Q: The target is a TonB C-terminal domain-containing protein from Pseudoalteromonas: MKILCVFLLLITSQFVHGQTTSISDQRPLADIQVQFLDQQGRWHRLQKIPNHRYPQELLNVEGKGCVISHFDISTSGQVKNIKIANIDPTRFSKQLQKVTRQLIRDWRWPEQEQQTKLTMRFDYCYESDKTRDEITQHCITQSEQECD

The starting binder is a nanobody, numbered sequentially: EVQLVESGGGVVQPGGSLRLSCAASGFIFSNYSMYWYRQAAGIERELIASITSGGSTYYVDSVKGRFTISRDNSENTMYLQMNSLRAEDTGLYYCARAPLPLRFPPGFAEDDAGYWGQGTLVTVSS

The predicted pose of the binder on its target:
């Protein structure tokens, strides 16, 4: 018996593969990629996050880079103990730290079965010479490199 | 090491029933949400049911009312009771575990589970 793998769960991805308008091709584009670390040390990408507009504080300085943060989620869904473990590049570190802390605090976490420690990586990508599809792929590629 | 082993697949006539099991080891089973996925020939693997560590369940519309997901935390085992089986239920059934013992906020698209068993084959044919 042969099993054919066909990618039929592409409803949202169809908007990436050529149904996009060209309206934004001539303006600076930005993307945010978010990953989390599991207990075996593997990174998992979030395919969608709520309210993921590029932070104005980064836009103001054409800021970009990556941040790794640790924080706790309590059983009541409260975020605690936010720490910035890695941040790159240094010239944007103030803005990257601030916007990352704000993003984490803005999320509304449900109640949890137990307190959970979470490690997340944030990749902020801003490039004036890329299309919408190109900036997303650029940001995915950046997110696969070390954040140091 | 996370290990997930499915069993209970087989050949059944339309309208029949099967019960799948997923034996888990290498992690604290009671802390994690668990999933059943299915893969029909020529189609990507699809989520069909989930159960949280606290016992809350979710089903896709195509199986709702026919399938029941359950877990026994004392035996580190998850189950899928499949009733009123149809030809379109044919496929490989995979047990999967969430990457973290964590529920994400609404509006997040789920990640790939990342931890699967090898699957058990269910064939519904007359």
């Amino acid at each position: 018996m042969k099993i054919l793998c066909v990618f039929l769960l592409l409803i949202t991805s169809q908007f990436v593969h050529g149904q996009t308008t060209s309206i934004s091709d001539q303006r600076p584009l930005a993307d945010i990629q978010v990953q989390f670390l599991d207990q075996q040390g593997r990174w998992h990408r979030l395919q969608k996050i709520p309210n993921h507009r590029y932070p104005q504080e980064l836009l103001n300085v054409e800021g970009k880079g990556c941040v790794i943060s640790h924080f706790d989620i309590s059983t009541s869904g409260q975020v605690k103990n936010i720490k910035i473990a890695n941040i790159d590049p240094t010239r944007f570190s103030k803005q990257l730290q601030k916007v990352t802390r704000q993003l984490i605090r803005d999320w509304r976490w449900p109640e949890q079965e137990q307190q959970t420690k979470l490690t997340m990586r944030f990749d902020y990508c801003y490039e004036s010479d890329k299309t919408r599809d190109e900036i997303t792929q650029h940001c995915i590629t950046q997110s696969e490199q070390e954040c140091d | 090491e996370v290990q997930l082993v499915e069993s209970g697949g087989g050949v059944v006539q339309p309208g029949g029933s099967l019960r799948l099991s997923c034996a888990a080891s290498g992690f604290i089973f009671s802390n994690y949400s668990m999933y059943w996925y299915r893969q029909a020939a020529g189609i990507e693997r699809e989520l069909i049911a989930s159960i949280t560590s606290g016992g809350s369940t979710y089903y896709v519309d195509s199986v709702k009312g026919r399938f029941t997901i359950s877990r026994d935390n004392s035996e580190n085992t998850m189950y899928l009771q499949m009733n009123s089986l149809r030809a379109e239920d044919t496929g490989l059934y995979y047990c999967a575990r969430a990457p973290l013992p964590l529920r994400f906020p609404p509006g997040f698209a789920e990640d790939d589970a990342g931890y699967w068993g090898q699957g058990t084959l269910v064939t519904v044919s007359s």

All structures and outcomes here are computed predictions, not laboratory measurements.

What does the binder swap G54K do?

A: Predicted affinity increases, so this mutant becomes the reference, the design that later swaps build on and are compared with. Glycine at this CDR2 position offers only a backbone hydrogen bond to target E113. Lysine keeps it, rests against E113 and adds a hydrogen bond to that residue's backbone. Binder V2 and R97 also reach target Q40, while binder L102 loses some packing.

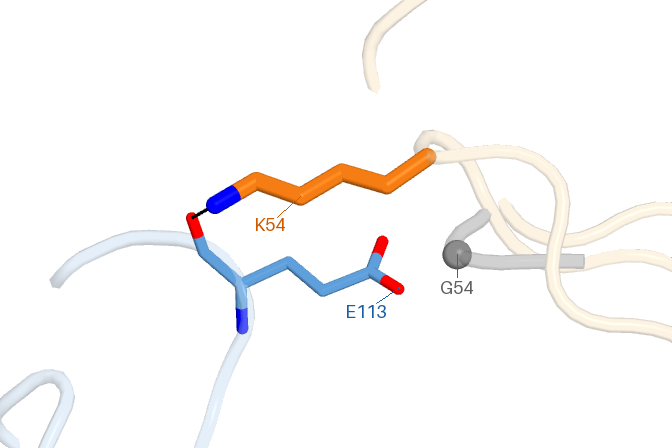
G54K is shown beside target E113, with the old side chain gray, the new one orange and the target blue. Throughout, dashed lines are the polar contacts of just the one model drawn; a bond that most other predictions lack is treated as absent in the text.

Q: What about A109W, in CDR3?

A: Predicted affinity decreases. The backbone still pairs with target Q47 and K48, and tryptophan now leans on both. However, binder V2 and R97 let go of target Q40, and binder Y115 loses its hydrogen bond to target D38. Those losses may outweigh the local gain.

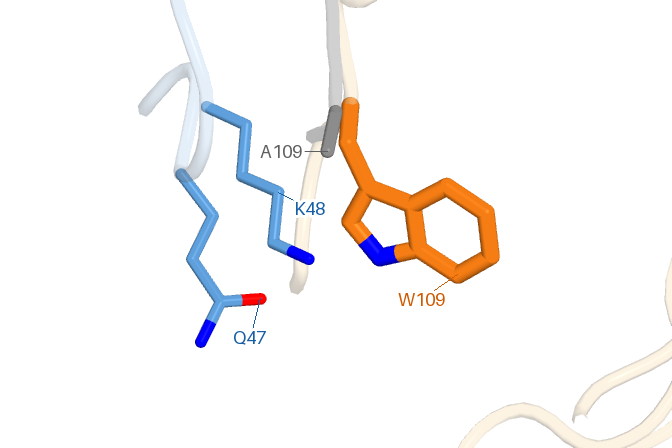
A109W is shown with target Q47 and K48.

Q: How does R103N fare in the same loop?

A: It increases predicted affinity, making G54K/R103N the reference. Arginine only hydrogen bonds to target Q112 through its backbone. Asparagine retains that bond, sits against target P110 and hydrogen bonds to the backbone of target E111, suggesting that a short amide suits this spot. Binder K54 also trades a backbone hydrogen bond for a salt bridge with target E113.

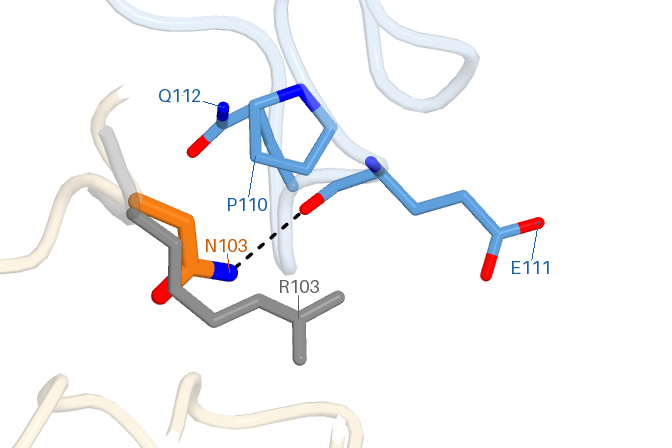
R103N is shown with target P110, E111 and Q112.

Q: What happens with D111F?

A: Predicted affinity is about the same, and the reference stays. This CDR3 aspartate has a salt bridge and a backbone hydrogen bond with target R45, and lies against target Q47. Phenylalanine only grazes them. The contacts do not explain why that costs so little.

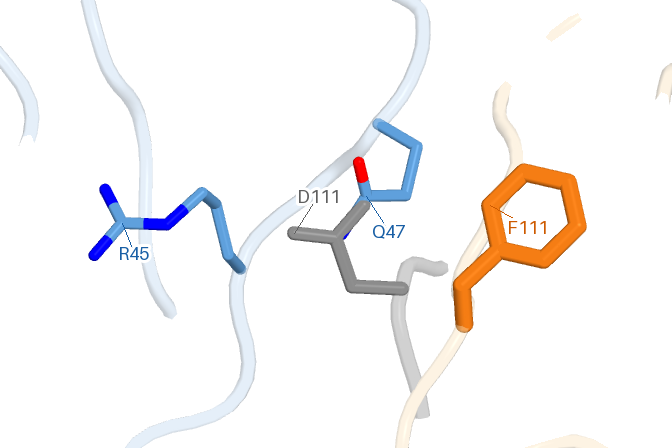
D111F is shown with target R45 and Q47.

Q: And reversing a charge with K54D?

A: Predicted affinity decreases sharply. Lysine lies against target E111 and E113, forming a salt bridge with the latter. Aspartate makes no lasting contact, and neighbouring binder S53 loses E113 too. Repulsion from the two glutamates is a likely cause.

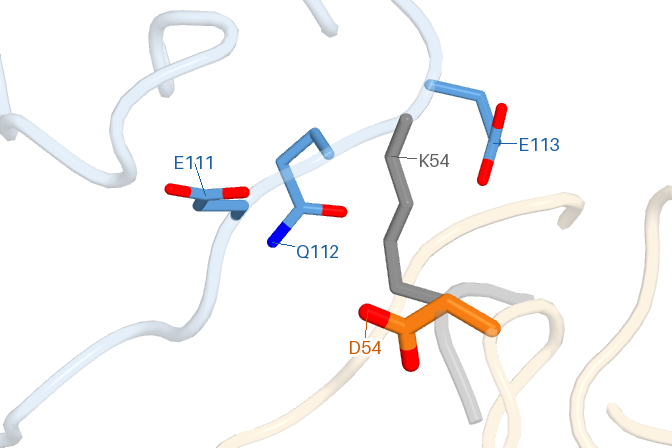
K54D is shown with target E111, Q112 and E113.

Q: What does S30G do in CDR1?

A: It leaves predicted affinity essentially unchanged and is not kept. Serine and glycine both merely brush target E113, so there seems to be little to lose.

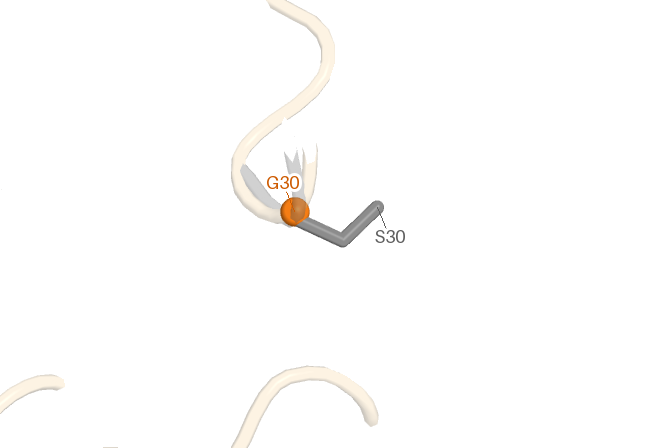
S30G is shown with no target residue near enough to draw.

Q: How about N103H?

A: There is a large decrease in predicted affinity. Histidine keeps the backbone bond to target Q112 and settles against that residue, but loses asparagine's contact with target P110 and its hydrogen bond to the target E111 backbone. Binder K54 also parts from E111. The bulkier ring probably cannot reproduce the amide's geometry.

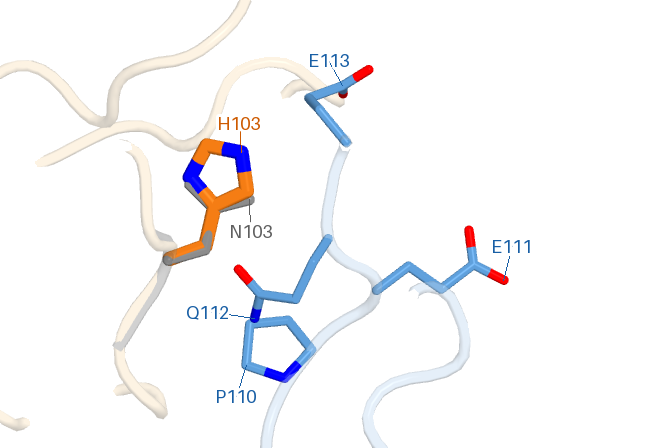
N103H is shown with target P110, E111, Q112 and E113.

Q: What comes of F108W, in CDR3?

A: Predicted affinity holds steady, so phenylalanine stays. It covers a hydrophobic patch formed by target L46, I49, P50 and W107. Tryptophan covers the same patch and reaches target W109 as well. The site appears to accept a larger ring without rewarding it.

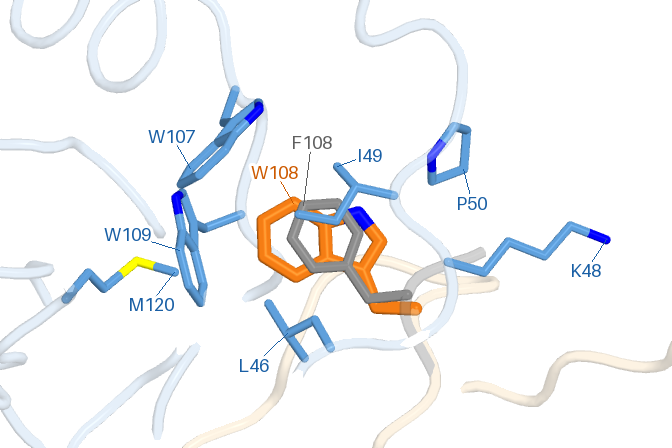
F108W is shown with target residues including L46, I49, P50, W107 and W109.

Q: And L102M?

A: Predicted affinity hardly moves, and leucine remains. Both side chains at this CDR3 position nestle against target W109, T116 and L118, although binder F104 loses target L46 in the mutant. Similar size and hydrophobicity probably let methionine stand in.

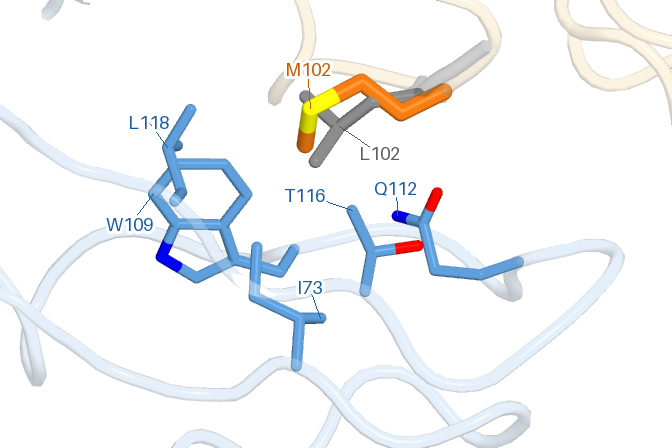
L102M is shown with target I73, W109, Q112, T116 and L118.

Q: What does A113P do, near the end of CDR3?

A: Predicted affinity increases, and the reference becomes G54K/R103N/A113P. Alanine has no stable contact, and proline only skims target H44. Binder Y115 gains a hydrogen bond to target R42, while binder N103 slips off target P110. Direct contact explains little here. Proline restricts the backbone, so it may steady the loop in a useful shape.

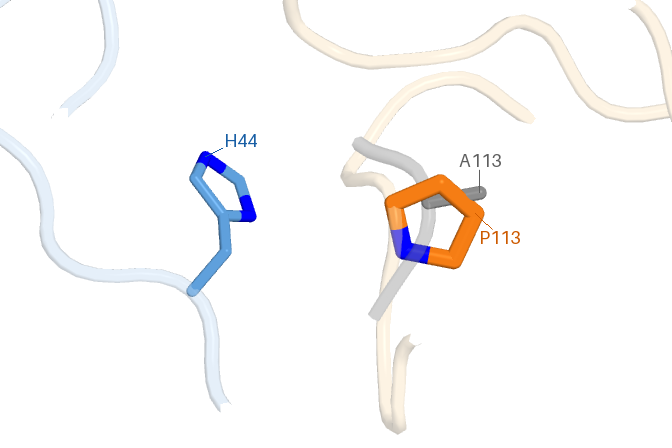
A113P is shown with target H44.

Q: What about P105L, in the middle of that loop?

A: Predicted affinity decreases steeply. Proline fits against target R108 and W109, whereas leucine meets target K48 and the binder shifts position. Binder K54, L102 and F104 lose contact with target E111, I73 and L118, respectively. The proline ring may both fit this surface and hold its neighbours in place.

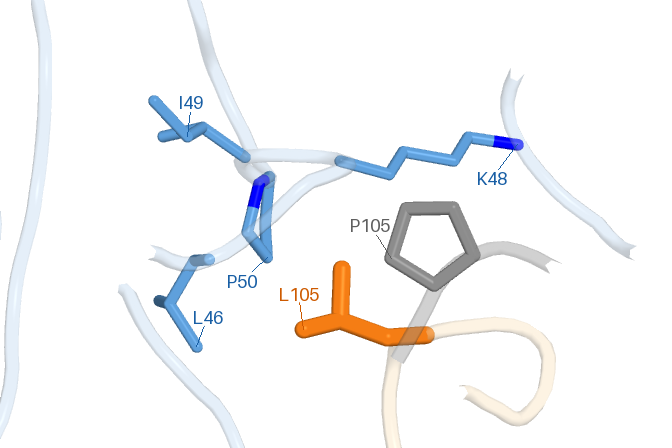
P105L is shown with target L46, K48, I49 and P50, the old binder superimposed on the new pose.

Q: How does A109W behave on the current reference?

A: This time predicted affinity is little changed, and alanine stays. Alanine pairs with the backbones of target Q47 and K48 and touches K48. Tryptophan lies against both but keeps only the Q47 hydrogen bond, and binder D111 loses its packing against target R45. The extra bulk helps in neither background, though the contacts do not clearly explain the different outcomes.

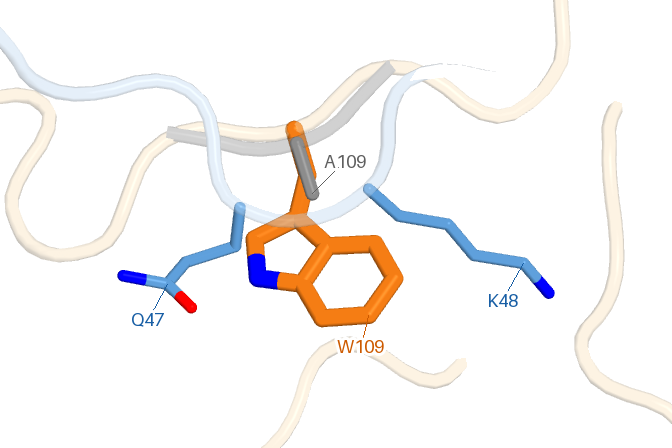
A109W is shown with target Q47 and K48, the old binder overlaid on the new pose.

Q: What happens with F108M?

A: The mutant is level with the reference in predicted affinity and is not carried forward. Methionine contacts target L46, I49, P50 and W107, just as phenylalanine does. Together with F108W, this suggests that the patch accepts a sizeable hydrophobic side chain, aromatic or not.

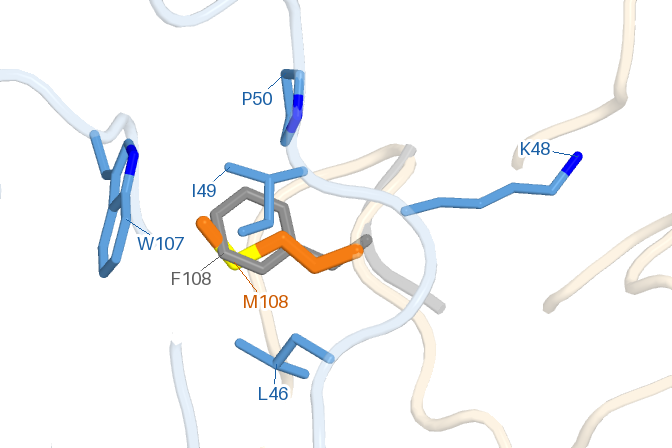
F108M is shown with target L46, K48, I49, P50 and W107.

Q: And N103G?

A: This swap decreases predicted affinity. Glycine preserves the backbone bond to target Q112 but loses the bond to the backbone of target E111. Arginine and histidine lack that bond too, so it plausibly underlies asparagine's advantage.

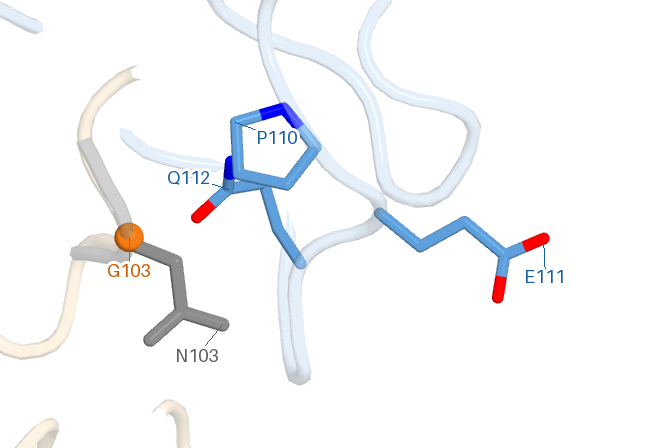
N103G is shown with target P110, E111 and Q112.

Q: What does Y115I do?

A: No real change in predicted affinity follows, so the reference stands. This CDR3 tyrosine hydrogen bonds to target Q40 and R42, while isoleucine makes no persistent contact. Binder D111 also loses a hydrogen bond to target Q47. Such bonds may be worth little if water can replace them.

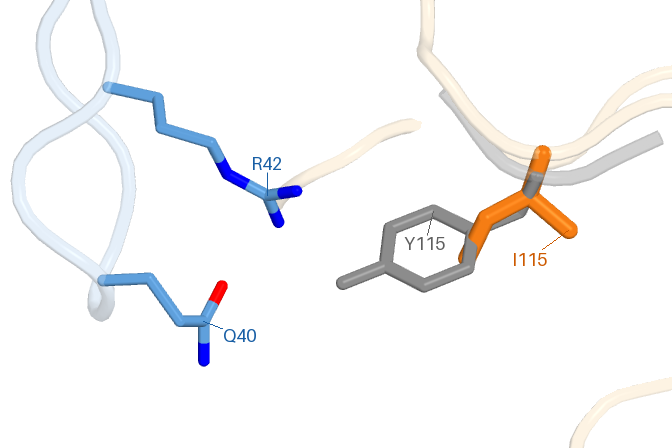
Y115I is shown with target Q40 and R42.

Q: Which design comes out best overall?

A: G54K/R103N/A113P, with a large increase in predicted affinity over the start and a confidently modelled interface. Its sequence is: EVQLVESGGGVVQPGGSLRLSCAASGFIFSNYSMYWYRQAAGIERELIASITSKGSTYYVDSVKGRFTISRDNSENTMYLQMNSLRAEDTGLYYCARAPLPLNFPPGFAEDDPGYWGQGTLVTVSS

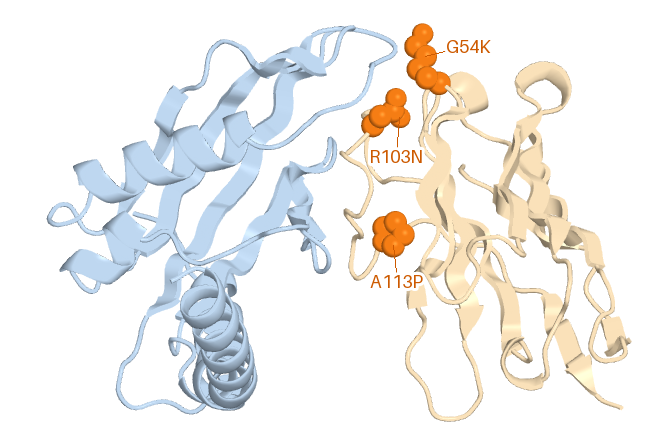
The whole final complex is shown with the target pale blue, the binder pale orange and the side chains of G54K/R103N/A113P as orange spheres.

Q: What does this target want from a binder?

A: The predictions favor an interface carried mainly by CDR3. Binder P99, L100 and F104 gather on target F36, binder L102 meets target W109 and L118, and binder F108 covers the patch around target L46 and W107. Methionine serves about equally well at binder 102 or 108, as does tryptophan at 108.

The sharper preferences on the binder are lysine at 54 beside the target's acidic loop, asparagine at 103 to bond with that loop's backbone, and proline at 105 and 113, possibly for loop shape. Alanine suffices at 109, where the backbone makes the hydrogen bonds, and the polar contacts of binder D111 and Y115 each appear dispensable.

The predictions disfavor a negative charge at 54, histidine or glycine at 103 and leucine at 105, while tryptophan at 109 is neutral at best.